The starting design, an 89-residue minibinder against Protein OPG091, sat with its first helix and a group of strand and loop residues against the target surface. No binding was measured: all structures and effects described here were predicted computationally.

Target sequence: MSSVQLLFTATDGPLGWAIRACAWSAWSHVAMVDGDQVIESMPGHGVRRVPRAEAIQRADRYELATMPARDPARIIAAAASQIGKPYDYTAVLGIGLHRDWQQDDAWFCSELLAWSFHQASEPLFRADCVRRVTPQHLWMLAPLNQQASADVLL

Starting binder sequence: MTKKERILAIMYKHLKNFPPNLKKLLKKYDYKEVLKKLKKGEYDDFFEITTEYDDEGFFKKQIIKIDNKIEIIYEIDDDGYFKYSAKLL

In silico complex, binder last:
Amino acid sequence: MSSVQLLFTATDGPLGWAIRACAWSAWSHVAMVDGDQVIESMPGHGVRRVPRAEAIQRADRYELATMPARDPARIIAAAASQIGKPYDYTAVLGIGLHRDWQQDDAWFCSELLAWSFHQASEPLFRADCVRRVTPQHLWMLAPLNQQASADVLL
Amino acid sequence: MTKKERILAIMYKHLKNFPPNLKKLLKKYDYKEVLKKLKKGEYDDFFEITTEYDDEGFFKKQIIKIDNKIEIIYEIDDDGYFKYSAKLL
Repeated sequence: MSSVQLLFTATDGPLGWAIRACAWSAWSHVAMVDGDQVIESMPGHGVRRVPRAEAIQRADRYELATMPARDPARIIAAAASQIGKPYDYTAVLGIGLHRDWQQDDAWFCSELLAWSFHQASEPLFRADCVRRVTPQHLWMLAPLNQQASADVLL
Repeated sequence: MTKKERILAIMYKHLKNFPPNLKKLLKKYDYKEVLKKLKKGEYDDFFEITTEYDDEGFFKKQIIKIDNKIEIIYEIDDDGYFKYSAKLL
């Protein structure tokens, strides 16, 4: 069965809290798993690859979720094609204020992933809301009974 | 962690975003006890989760009913904005 894994994380620091509040989300970040690495748009770093173990270690809570996918390689390649682009801080503020403040050459973490599914012709959401997708929205689409870490949330 | 357990954790982490009467009701649940019972397979009737999709098969709405007393809705409106709401039933 073909699938893509997503890594959901939350941090208890001020930035993580602000992102969760603005996005009305339990998760402050989401990354696309590619083997022993993840592709992510990270505040202060933009779109990058890092070891998956590092991404998990920096989080106060995490969950891995498996999303069905017809062509995982194409979805992962779409996300990888954006490496080097900056993080979109104004998109986060816009989501919290119900405004479309997304920048064309920058990515909020979950926006990158939702767009990657659309780019690979496996859209998860309507085209007109892809730019507004938060970690919470991606997490809600995860199939029931996904494996989660034992230390999730408390 | 199951989807129900994740939803419970979201409720706990977002308590301050709920209306005061809903927040007060949610505080009456012992989060750790409910979580423990969910992990044992008890409290299966505690959550009802319904997902609605639009005519093209895209996510439209997820409705979460808790203890038949609380309803939480995550939805996409006609303009493509995500909305959240919670109410007492």

The binder's first helix lay along target residues A26, E63, W139 and L153. Binder F58, F59, Y74 and F82 covered a largely hydrophobic patch that included target F125, C129, M140 and L141, while binder Y74 and Y84 met target W24. Each mutant carried replacements in the binder and was compared with the reference, the best design up to that point.

Once K13E and G80H were introduced together, the predicted interaction remained about the same. In the first helix, E13 turned a like-charge pairing with target R61 into a salt bridge, but lay near the acidic target D12. In the fourth strand, H80 kept the backbone hydrogen bond to target R132 and added contacts with D128 and C129. The pose shifted without net benefit, and neither replacement was kept.

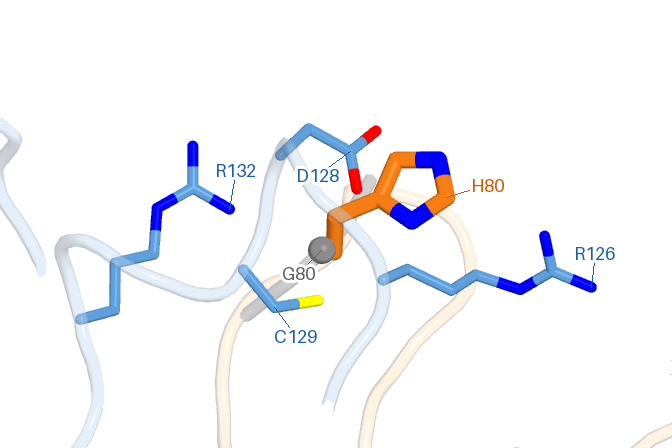
G80H with target R126, D128, C129 and R132, showing the old side chain in gray, the new one in orange and target residues in blue. The close-ups each come from a single predicted structure, whose polar contacts are dashed; the text counts only contacts that most of the models share.

Per the model, binding after Y31F moved neither appreciably up nor down. Neither side chain at this third-helix position touched the target consistently, so the hydroxyl appeared dispensable here. The pose shifted, and the starting design remained the reference.

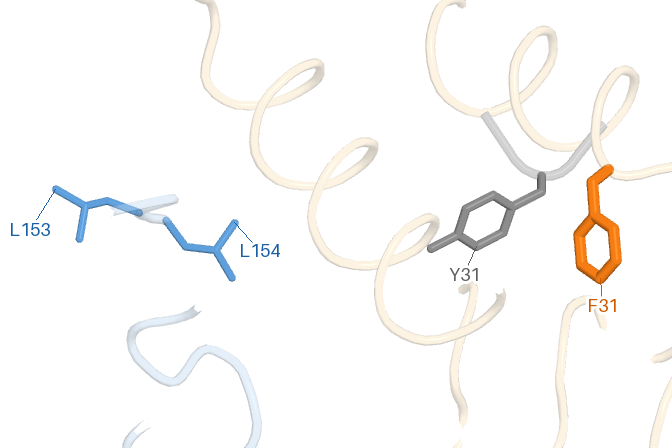
Y31F with target L153 and L154.

The computed effect of Y84Q on binding was favorable. In the fourth strand, tyrosine had rested against target W24. Glutamine kept that contact, reached target A23 and hydrogen-bonded to the backbone of C22. Binder I72 and A86 also came against W24, suggesting that the slimmer side chain let the target's indole settle more closely. This mutant became the reference.

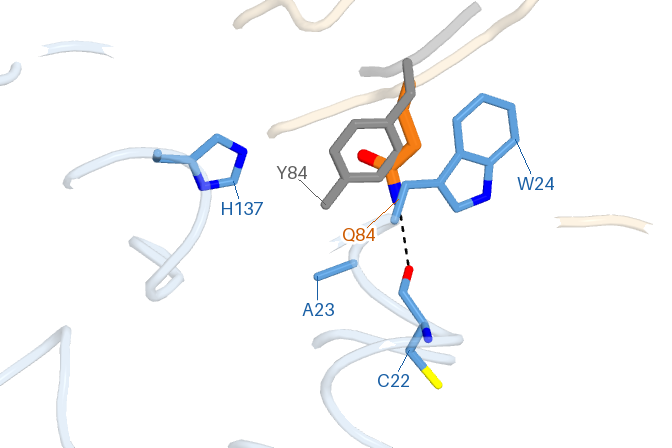
Y84Q with target C22, A23, W24 and H137.

With I7V in place, the modelled interaction was essentially unaltered. Shortening this first-helix side chain removed its contact with target W139 and shifted the pose, so that contact seemed to contribute little. The replacement was not kept.

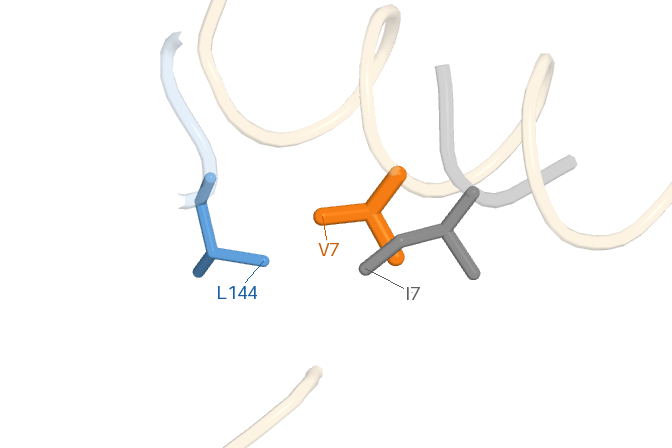
I7V with target L144, the old binder overlaid on the new pose.

After F58Y and Y74E, predicted binding fell below the reference. Loop residue Y58 retained target P123, F125 and R126 but lost L124. In the third strand, E74 gained a hydrogen bond to target H137 but gave up the tyrosine's contacts with W24 and Q136. A charge beside target M140 may have been a poor substitute for a ring, although the two replacements were not tested separately. Both were discarded.

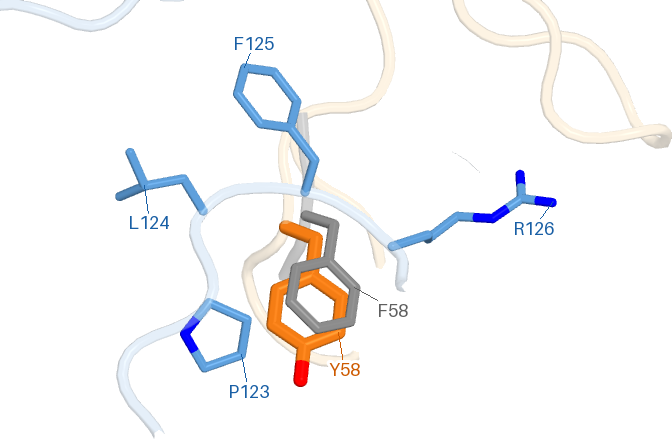
F58Y with target P123, L124, F125 and R126.

For H14Y, the predicted effect on binding was favorable. This first-helix histidine had touched target A26 and hydrogen-bonded to R61, whereas tyrosine only grazed Q136. The pose shifted, bringing binder I10, N17 and P19 to target L144, R61 and S25, respectively. The gain probably arose from this reseating, since the new ring itself made so little contact. H14Y joined Y84Q in the reference.

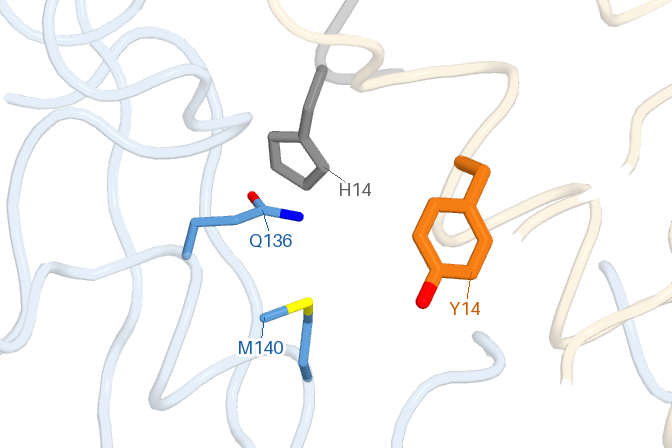
H14Y with target Q136 and M140, the old binder overlaid on the new pose.

Once N17L was introduced, the predicted interaction weakened. The asparagine, in the loop after the first helix, had lain against target W27 and hydrogen-bonded to R61. Leucine, which has no polar side-chain group, touched target W17 instead, and the shifted binder lost contacts with L144 and S25. N17 was retained.

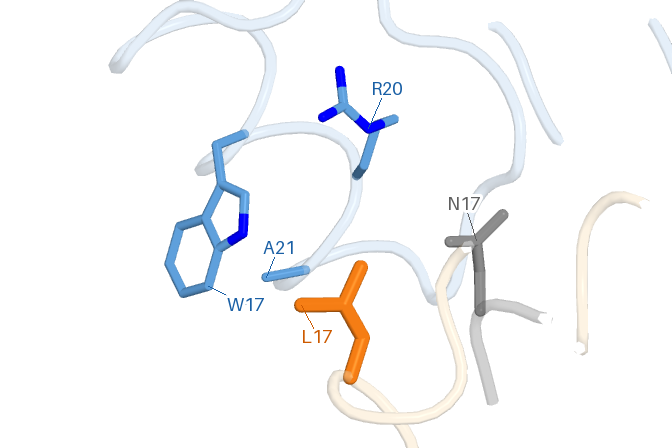
N17L with target W17, R20 and A21, the old binder overlaid on the new pose.

Modelled binding after K13D moved downward. In this reference, the lysine lay against target W139 and hydrogen-bonded to its backbone. Aspartate traded both contacts for a salt bridge with target R61, and the pose shifted. As with the earlier mutant containing K13E, pairing with R61 brought no overall gain, and the lysine stayed.

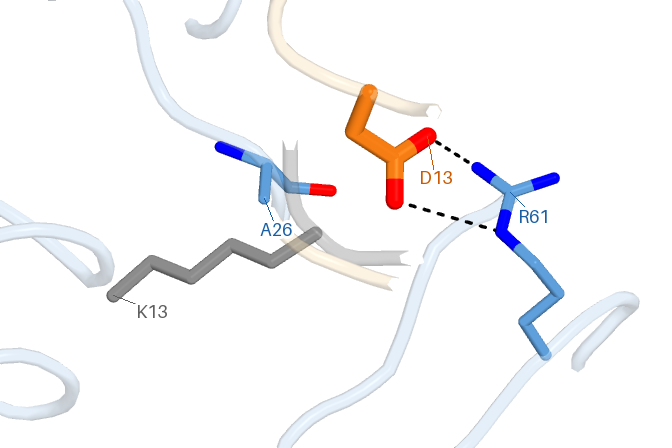
K13D with target A26 and R61, the old binder overlaid on the new pose.

The computed effect of E5I was unfavorable, and it was dropped. The first-helix glutamate had only brushed target L153, and isoleucine found no stable partner. Binder R6 and I10 left target L144 as the pose moved, but the contacts at position 5 did not explain why.

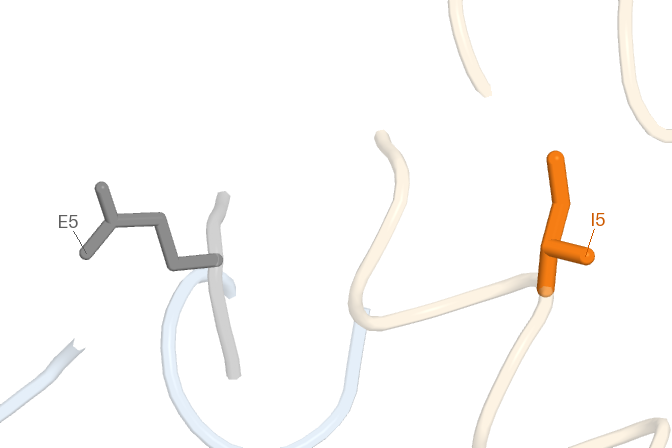
E5I, with the old binder overlaid on the new pose and no target residue near enough to draw.

With L22V, the predicted interaction weakened. Leucine in the second helix had reached target W24, whereas the shorter valine made no lasting contact and the pose shifted. The leucine's reach apparently helped seat the binder, and it was retained.

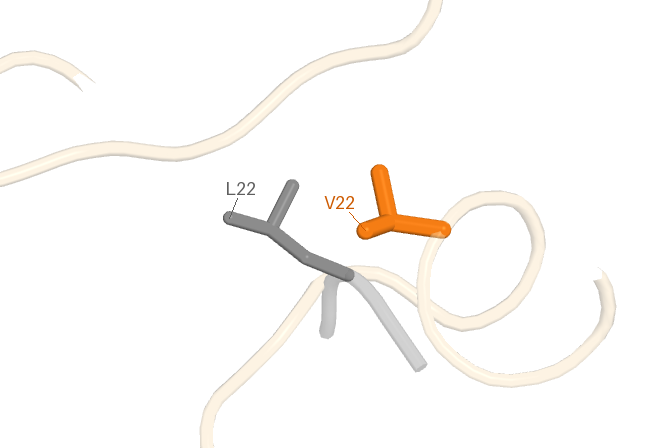
L22V, with the old binder overlaid on the new pose and no target residue near enough to draw.

Per the model, binding after N17Q moved downward. The longer amide hydrogen-bonded to target W24 in place of the contacts with W27 and R61, and binder P19 lost its hold on target W24 and S25. Together with N17L, this suggested that the loop needed asparagine's particular size and polarity. The reference was unchanged.

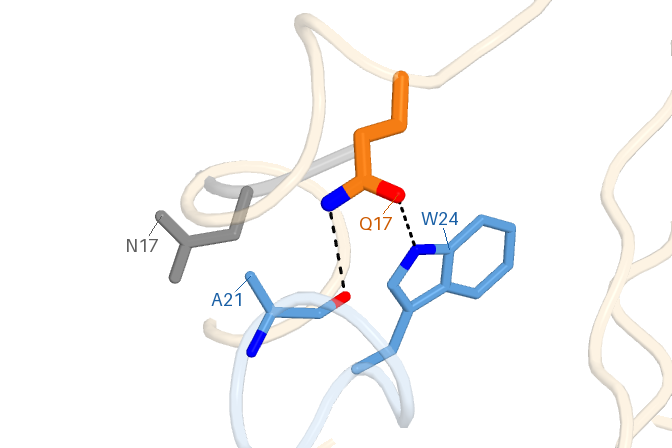
N17Q with target A21 and W24, the old binder overlaid on the new pose.

The combined effect of R6Q and K39F on predicted binding was favorable. In the first helix, Q6 gave up the arginine's contact with target L144, and position 39 in the third helix had no persistent target contact before or after. Binder Y81 gained a hydrogen bond to target R132, while N17 and Y74 lost theirs to target R61 and W24. These contacts offered no clear explanation, and neither replacement could be credited alone. Both entered the reference.

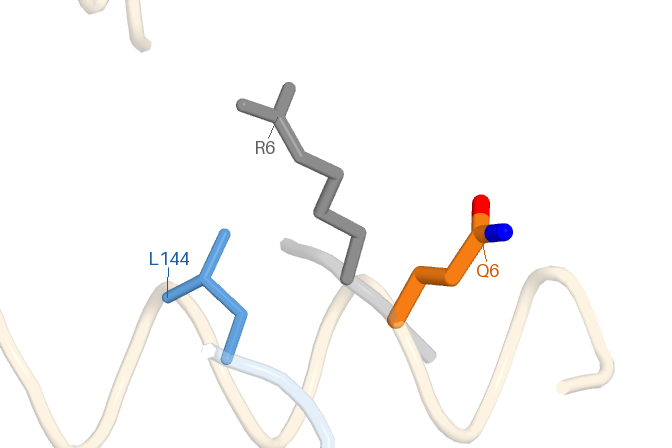
R6Q with target L144.

Once M11K was introduced, the modelled interaction weakened. Neither side chain at this first-helix position engaged the target consistently, although binder Y31 lost its contact with target V152. The charge may have disturbed the binder's own packing, but the contacts did not establish a cause. M11 was retained.

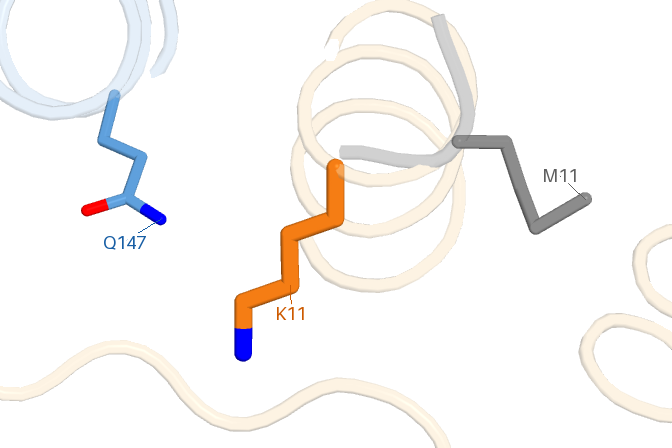
M11K with target Q147, the old binder overlaid on the new pose.

After Y12F and L22I, predicted binding moved downward. In the first helix, F12 kept target E63 and V152 but lost W139 and A148, while I22 still touched target W24. The missing hydroxyl or the altered branching could have been responsible, and neither replacement was kept.

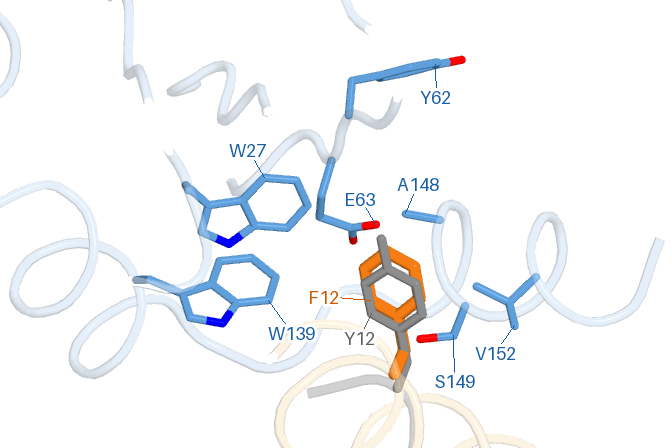
Y12F with target W27, Y62, E63, W139, A148, S149 and V152.

The computed effect of Y81W was strongly unfavorable. This fourth-strand tyrosine had hydrogen-bonded to target D100 and R132. Tryptophan spread onto target H98 and R99 but made neither bond, and binder K13 lost its hydrogen bonds to the target backbone as the pose shifted. Extra ring surface apparently could not replace a well-placed hydroxyl, so Y81 stayed.

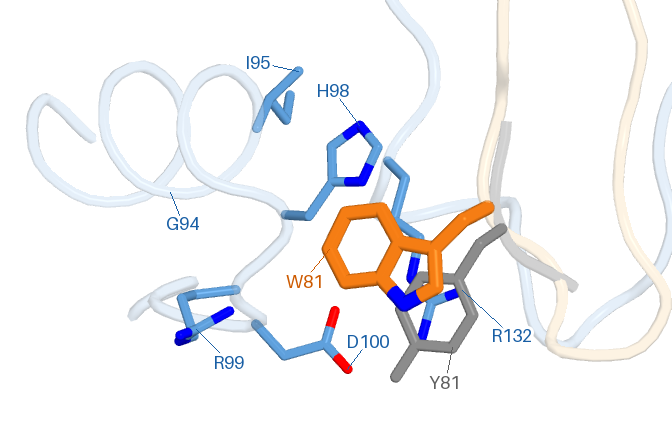
Y81W with target G94, I95, H98, R99, D100 and R132.

With Y81W and Q84F together, the predicted interaction weakened greatly. W81 again lacked the hydrogen bonds to target D100 and R132. F84 touched target W24 as glutamine had, but binder Y74 lost its contact there. Because Y81W alone had caused a large decline, the contribution of Q84F remained uncertain. Both were discarded.

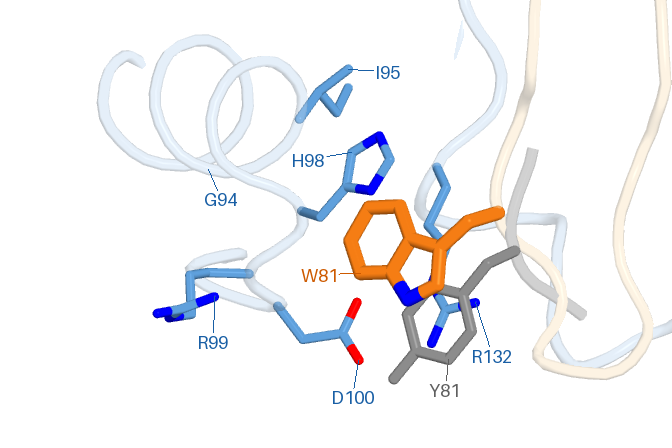
Y81W in the double mutant, with target G94, I95, H98, R99, D100 and R132.

The best design carried R6Q, H14Y, K39F and Y84Q. Its predicted binding was far better than that of the start, and its interface was modelled with confidence.

Final binder sequence: MTKKEQILAIMYKYLKNFPPNLKKLLKKYDYKEVLKKLFKGEYDDFFEITTEYDDEGFFKKQIIKIDNKIEIIYEIDDDGYFKQSAKLL

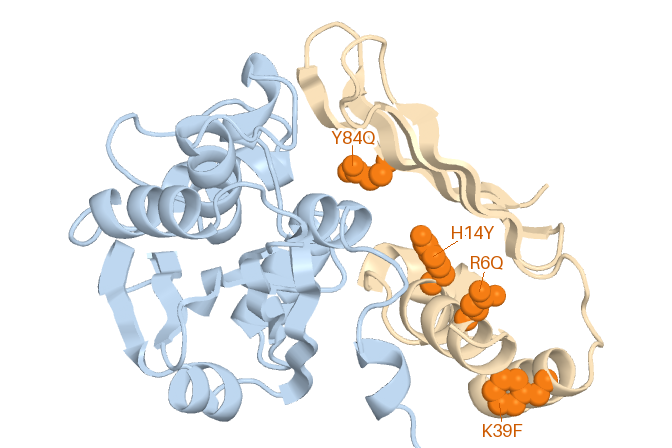
The final complex, with the target in pale blue, the binder in pale orange and side chains differing from the start as orange spheres.

Overall, the predictions favored aromatic binder side chains at 58, 59, 74 and 82 over the target patch around F125, C129 and M140, though 59 and 82 were never varied. They favored tyrosine at 81, whose hydroxyl could pair with target D100 and R132. Around target W24 and W27, the preferred binder residues were a slim, polar glutamine at 84, leucine at 22 and asparagine at 17. In the first helix, the preferred set was Y12 and K13 against target W139, with tyrosine at 14 and methionine at 11.

The predictions argued against tryptophan at binder position 81, a shorter side chain at 22, leucine or glutamine at 17, isoleucine at 5 and lysine at 11. An acid at 13 gave no predicted advantage despite its salt bridge, and an acid at 74 was suspect on the evidence of a double mutant.